# A nanobody against a Carnobacterium DUF1033 protein

The surface in question was a helical stretch and a nearby loop on a DUF1033 domain-containing protein from Carnobacterium, a patch that mixes aliphatic, aromatic and charged side chains. All structures and binding effects described here came from computational prediction, and none was measured at the bench.

Target sequence: MFQVIELQGEYEPWWFFDDWKEQISQIKTFEIFDEALIDYQKKFELLYNEFPSYQTKKQYLAAFWDDEQNEYCPECEDDIQLFHSVMLLKEYNVIE

Starting nanobody: EVQLVESGGGLVQAGGSLRLSCVASGITISNTDMAWYRQPPGNERDWVATIGTRFPFYADSVKGRFTVSRDNAKNTLYLQMNSLEPEDTATYYCWDLDNNIWGQGTLVTVSS

Predicted structure:
């Protein structure tokens, strides 16, 4: 099973901190890799068109942001960078 | 009738380059997602590259060596293959993802 995962939160998706699943906004699951790949690529292109900055890691991990779009963090008492991310995983693991 | 026809395959030494073409007829490819796949001898088809309306994607094994592009005036999809390796030996197919149409394939053989 393959997952295309959309996330929004305080850090890029490739860190996988213990609470990383709290950033998930949507998961879509596929049995066939090529269907998941197409879904990932369409979501990637939507974010690519919306945000001026992005970074990728490995084959299928991407984070997007705008330096001018921050979110206030009450616990930090400061603004933090908000990331909009998409990943393609296999059995919830990074595809190497 | 809708057709995709690949060409440009052949025999090349390792380190060499080839340019594949995929000419579309019966459809316009300017606003469709298009892809290149390859089938190594005795194996399943593997994804190589996708070109959406704006962004190209590459399999990790070809990133930095292959470039996918589109010439809308000629209704043609291209795959520029550089620094070819024996592992790149395969029949290469173009695919119109949106209409689910495959070409017939063109054979690339890379000798060591």
């Amino acid at each position: 099973m393959f997952q295309v995962i959309e996330l929004q939160g305080e850090y890029e998706p490739w860190w996988f901190f213990d609470d990383w699943k709290e950033q998930i906004s949507q998961i879509k699951t596929f049995e066939i890799f090529d269907e998941a790949l197409i879904d990932y690529q369409k979501k990637f292109e939507l974010l690519y068109n919306e945000f001026p900055s992005y970074q990728t890691k490995k084959q299928y991990l991407a984070a997007f942001w705008d330096d001018e779009q921050n979110e206030y963090c009450p616990e930090c008492e400061d603004d933090i960078q908000l990331f909009h991310s998409v990943m393609l995983l296999k059995e919830y693991n990074v595809i190497e | 009738e809708v057709q995709l026809v690949e060409s440009g395959g052949g025999l090349v030494q390792a380190g060499g380059s080839l340019r594949l073409s995929c000419v579309a007829s019966g459809i316009t490819i300017s606003n469709t997602d298009m892809a290149w796949y390859r089938q190594p001898p005795g194996n399943e088809r593997d994804w190589v590259a996708t070109i959406g309306t704006r962004f190209p994607f590459y399999a990790d094994s070809v990133k930095g060596r292959f470039t996918v592009s589109r010439d809308n005036a000629k209704n043609t999809l291209y795959l520029q293959m550089n620094s070819l390796e024996p592992e790149d030996t395969a029949t290469y197919y173009c695919w119109d993802l949106d209409n689910n149409i495959w070409g017939q394939g063109t054979l690339v053989t890379v000798s060591s």

Numbering runs sequentially along each chain, with no antibody scheme. Target residues are labelled as such, and all others belong to the binder. Each mutant was made from the running best.

## CDR1 and CDR2 along the target helix

With D33W and F55L introduced, predicted binding improved greatly. The starting nanobody had no reliable placement, but now W33 in CDR1 lay against target Q41, K42 and E45. L55 in CDR2 met target F44, E45 and Y48, with a backbone hydrogen bond to that glutamate. Replacing an acid near target E45 with a broad ring plausibly helped, although neither mutation was tested alone. This became the running best.

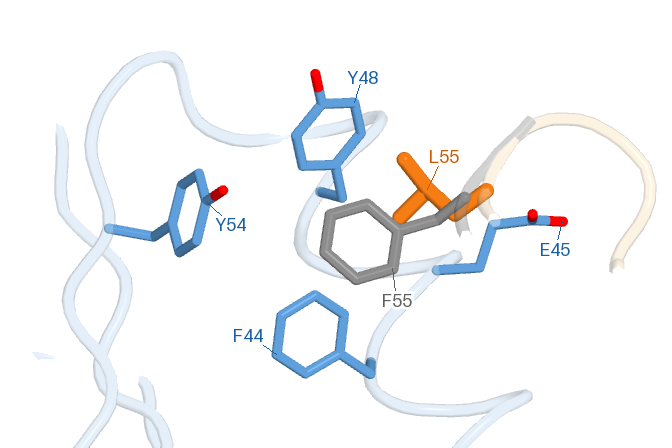
F55L beside target F44, E45, Y48 and Y54, with the old side chain gray, the new one orange and target residues blue. The close-ups each come from a single predicted structure, whose polar contacts are dashed; some don't hold up in repeat predictions, and the text doesn't count them.

I read G52V with T53R as a non-event for predicted binding, and the running best stayed. Valine pressed on target E45, which glycine had only grazed, while R53 lost threonine's hydrogen bonds to it. R54 also let go of target E45, Y48 and N49. New packing may have offset those losses.

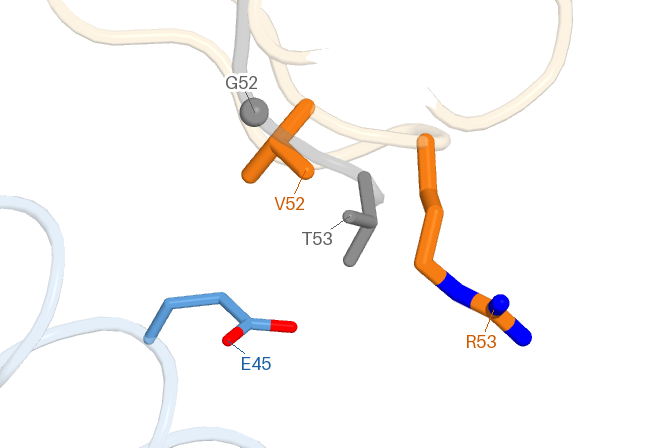
T53R and G52V beside target E45.

The W33I and G52V mutant fell far short of the running best in predicted binding. I33 touched target I38 and K42, while V52 met the three residues tryptophan had covered. R54 came off target Y48, and D98 in CDR3 lost its salt bridge to target K42. Apparently these two aliphatic side chains could not reproduce the earlier fit.

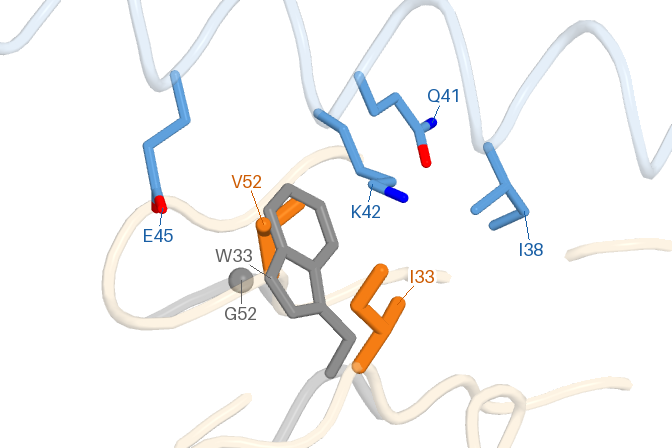
W33I and G52V with target I38, Q41, K42 and E45.

When T50S and T53S went in, modelled binding weakened sharply. The serines kept the hydrogen bonds to target Q41 and E45, and only the packing of position 50 against target Q41 disappeared. The missing methyl groups may have steadied CDR2, but the contacts hardly explained so large a drop.

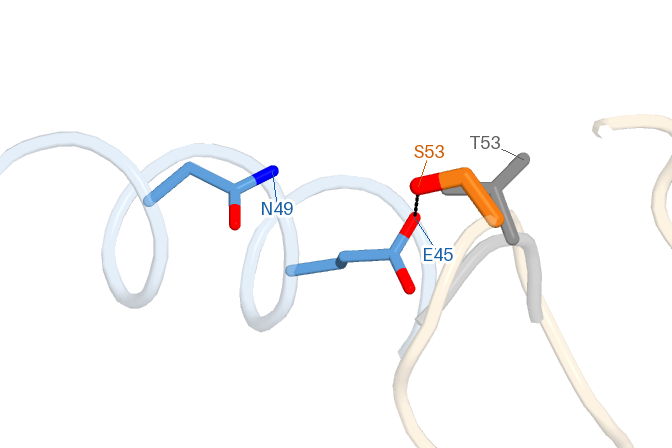
T53S with target E45 and N49.

G52L with Y58T was, as I saw it, a heavy loss for predicted binding. G52 had sat close to target E45, and the Y58 backbone had bonded to target Q59. The mutant could not be placed reliably, so crowding by leucine remained a guess.

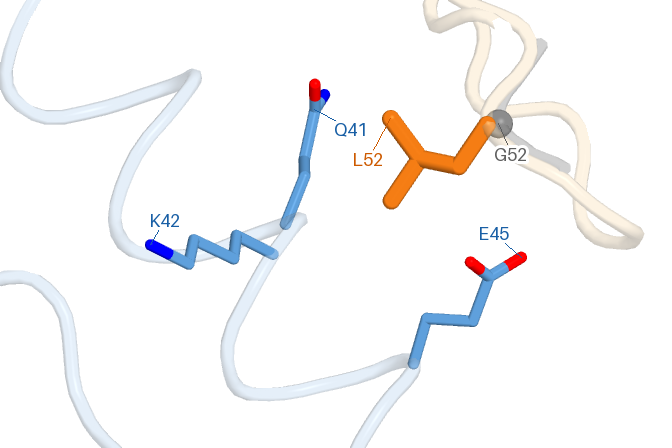
G52L near target Q41, K42 and E45.

The T53H and D98F mutant badly underperformed the running best in the prediction, with no trustworthy binding pose. T53 had hydrogen-bonded to target E45, and D98 had paired with target K42. Phenylalanine cannot form that salt bridge, but its effect could not be separated from histidine's.

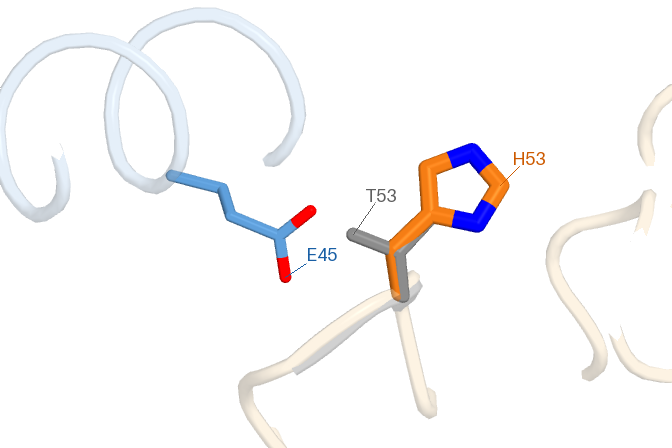
T53H beside target E45.

Introducing G52F, L55F and L97A weakened computed binding. F52 leaned on target E45, while F55 kept target F44 and Y48 but lost its packing and backbone bond to the glutamate. A97 still reached target I38. The T53 backbone bond and R54's contact with target Y48 also went, suggesting a shift of CDR2 that new contacts with target D34 and I38 did not repay.

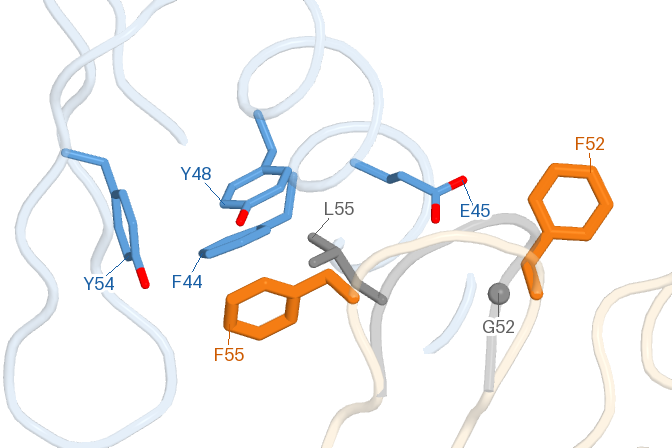
L55F and G52F with target F44, E45, Y48 and Y54.

## Around the target's aromatic patch

I counted R54N, F57L and D98S together as a large predicted loss. R54 had engaged target E45, Y48 and N49, F57 had covered target Q41 and F44, and D98 had supplied the salt bridge. No dependable pose emerged to show which change mattered most.

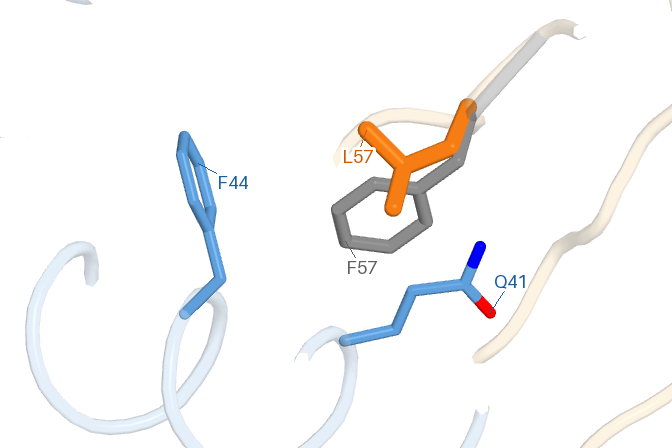
F57L near target Q41 and F44, with the mutant laid onto the earlier design's pose.

Predicted binding of the R54S and L55P mutant trailed the running best by a wide margin. S54 kept its backbone bond to target E45 but lost target N49, and P55 touched only target Y48. Proline lacks an amide hydrogen, which probably explained its missing bond to target E45. New hydrogen bonds from W33 and T53 did not rescue the mutant.

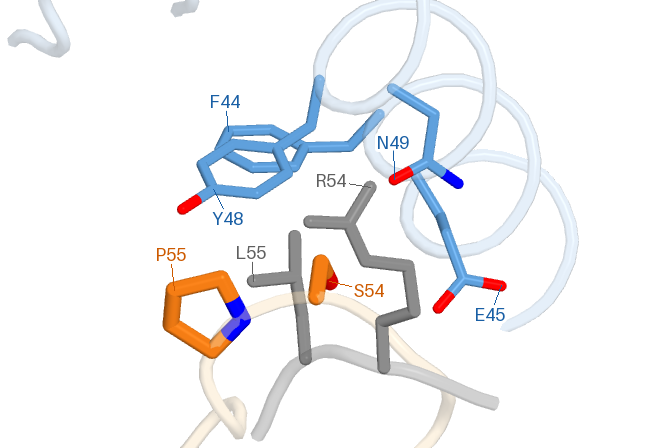
R54S and L55P with target F44, E45, Y48 and N49.

With T50A and L55Y in place, binding was predicted to weaken. Tyrosine kept the backbone bond and reached target Y54, but no longer packed against target E45. Alanine gave up threonine's hydrogen bond and most of its contact with target Q41. Either change could have been responsible.

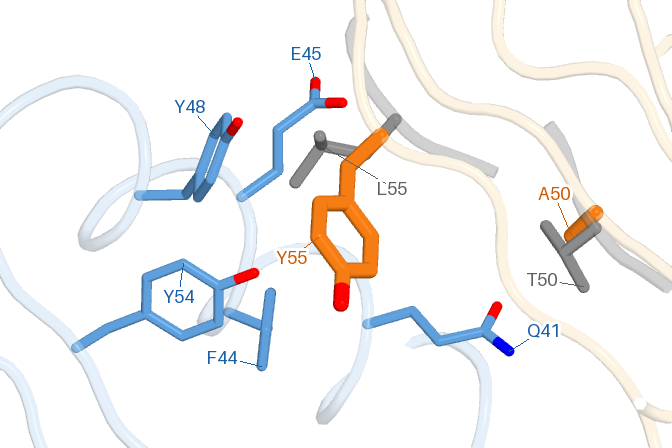
L55Y and T50A with target Q41, F44, E45, Y48 and Y54.

To my eye, W33L, R54E and L55V made no real difference to predicted binding, and they were not kept. L33 lost target Q41, positions 54 and 55 lost their backbone bonds to target E45, and the D98 salt bridge went. In exchange, E54, T53 and K63 formed hydrogen bonds to target Y48, N49 and Q59, respectively. A different network seemed able to compensate.

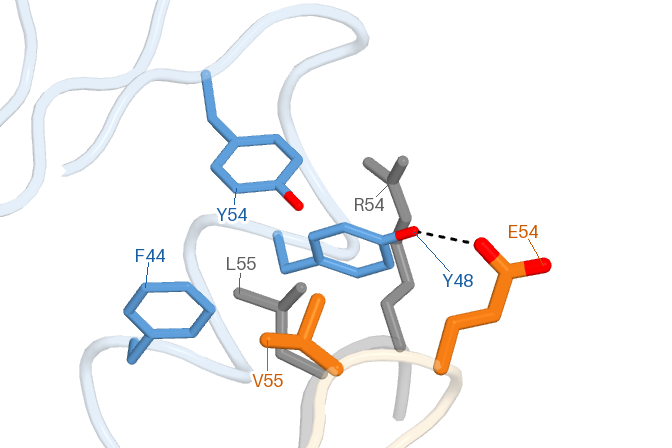
L55V and R54E near target F44, Y48 and Y54, with the old binder laid onto the new pose.

## CDR3 at target I38, and the CDR2 edge

The G52D and L97F mutant underperformed the running best in modelled binding. F97 rested on target I38 as leucine had. D52, however, put a negative charge beside target E45, and both W33 and T53 lost their contacts with that glutamate. Repulsion was a reasonable explanation, despite some added packing elsewhere.

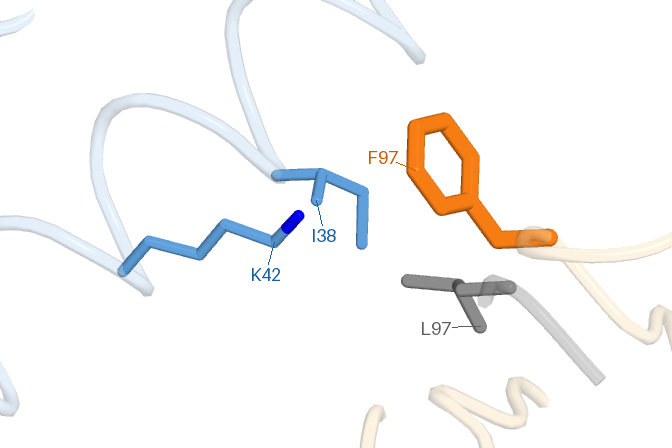
L97F beside target I38 and K42.

Once L55V and L97I were introduced, predicted binding improved, making this the running best. V55 retained target F44, E45 and Y48 along with the backbone bond, and I97 retained target I38. The unchanged partners did not explain the gain, though stiffer, beta-branched side chains may have fitted these spots better.

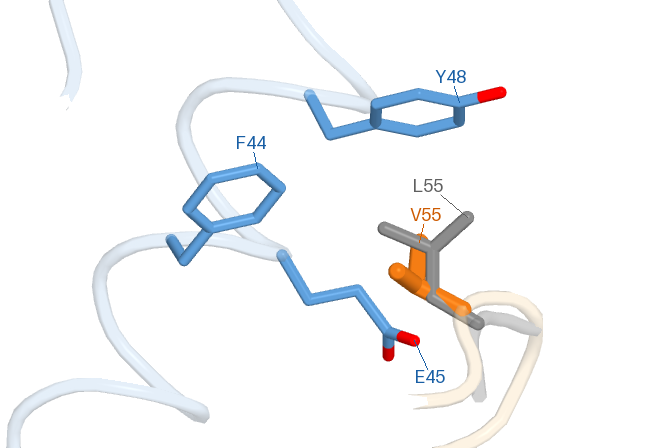
L55V with target F44, E45 and Y48.

I took T53A with F57L as a major loss for computed binding. A53 kept only the backbone bond to target E45, L57 still touched target Q41 and F44, and R54 slipped off target Y48. Alanine may have supported the loop less well, or leucine may have been a poor substitute for a flat ring against target F44.

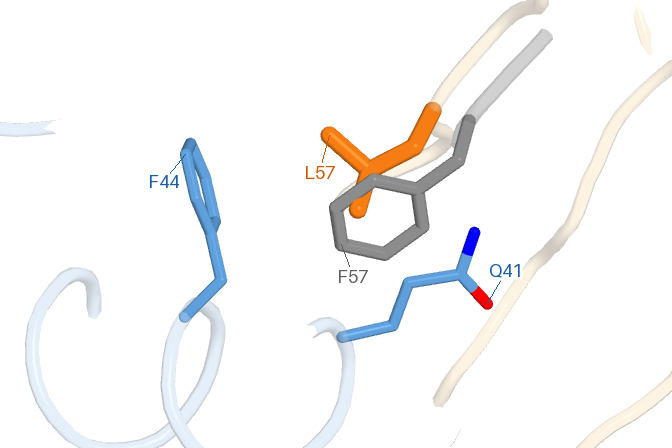
F57L beside target Q41 and F44.

## CDR2 between the helix and the target loop

The T53V, Y58I and A59V mutant outperformed the running best in predicted binding and replaced it. V53 kept the backbone bond to target E45, so threonine's hydroxyl was dispensable here. Y58 had by then only brushed target Q59, whereas I58 made a backbone bond to it and framework W47 gained contact with it. Position 59 remained marginal. Closer seating on the target loop may have helped, but no mutation was isolated.

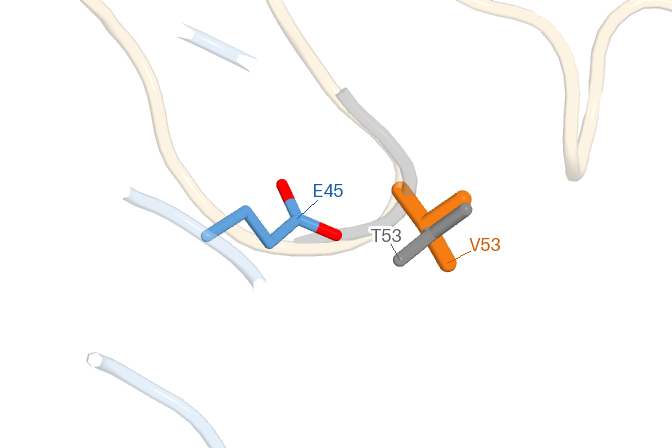
T53V beside target E45.

Adding G52S and I97L weakened predicted binding greatly. Serine gained a hydrogen bond to target E45, but V53 lost its backbone bond there and W47 left target Q59. L97 still met target I38. Since leucine had served in earlier running bests, I suspected that serine displaced CDR2, though the reversion could also have contributed.

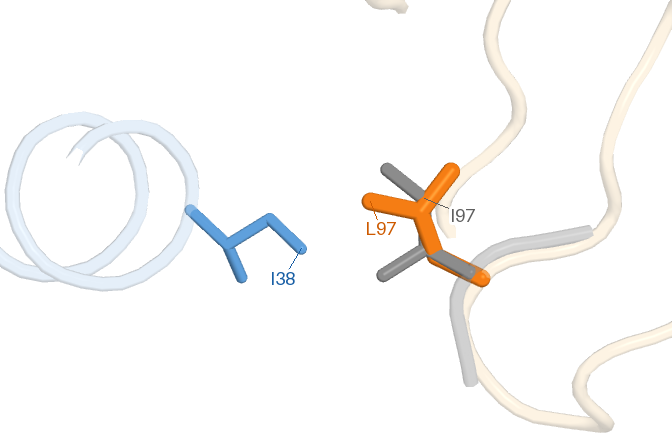
I97L beside target I38.

In my reading, W33Q with G52E was a severe predicted loss, leaving no credible pose. The ring that had covered target Q41, K42 and E45 was gone, and an acid replaced the glycine next to target E45. Lost packing and charge repulsion were both plausible causes.

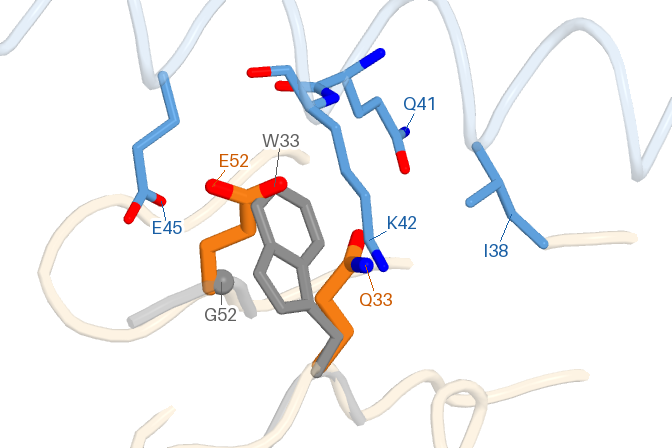
W33Q and G52E near target I38, Q41, K42 and E45, with the mutant laid onto the earlier design's pose.

The R54Q and F57N mutant fell below the running best in expected binding. Q54 preserved the hydrogen bonds to target E45 and N49 but lost target Y48, while N57 kept target Q41 and lost target F44. These smaller polar side chains seemed to leave the aromatic patch poorly covered.

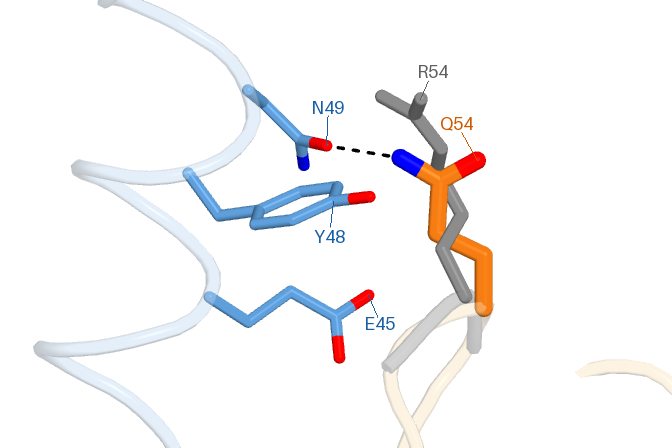
R54Q with target E45, Y48 and N49.

## The whole interface

The best design overall carried D33W, T53V, F55V, Y58I, A59V and L97I. It was predicted to bind far better than the start, with a confidently modelled interface.

Final sequence: EVQLVESGGGLVQAGGSLRLSCVASGITISNTWMAWYRQPPGNERDWVATIGVRVPFIVDSVKGRFTVSRDNAKNTLYLQMNSLEPEDTATYYCWDIDNNIWGQGTLVTVSS

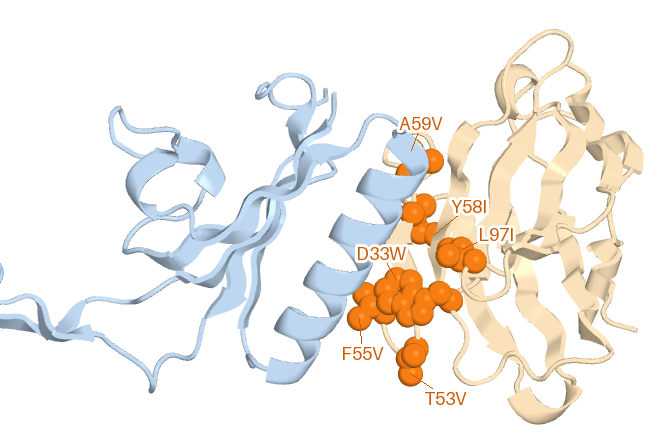
The final complex, with the target pale blue, the binder pale orange and side chains that differ from the start as orange spheres.

Along the helix, the predictions favored nonpolar cover: a broad W33 over target Q41, K42 and E45, compact V55 and aromatic F57 around target F44, and W95 with I97 on target I38. Polar contacts came from T50 to target Q41, R54 to target N49 and D98 to target K42. The backbone of positions 53 to 55 held target E45, with beta-branched threonine or valine at 53 in every improved design. The I58 and D60 backbones engaged target Q59, while framework Y37 and W47 met target D34 and L37, respectively.

The predictions also favored leaving glycine at 52, since no mutant replacing it improved. They argued against acids there, proline or aromatic rings at 55, and smaller side chains at 50 or 57. Because every mutant combined mutations, these preferences remained inferences about individual positions.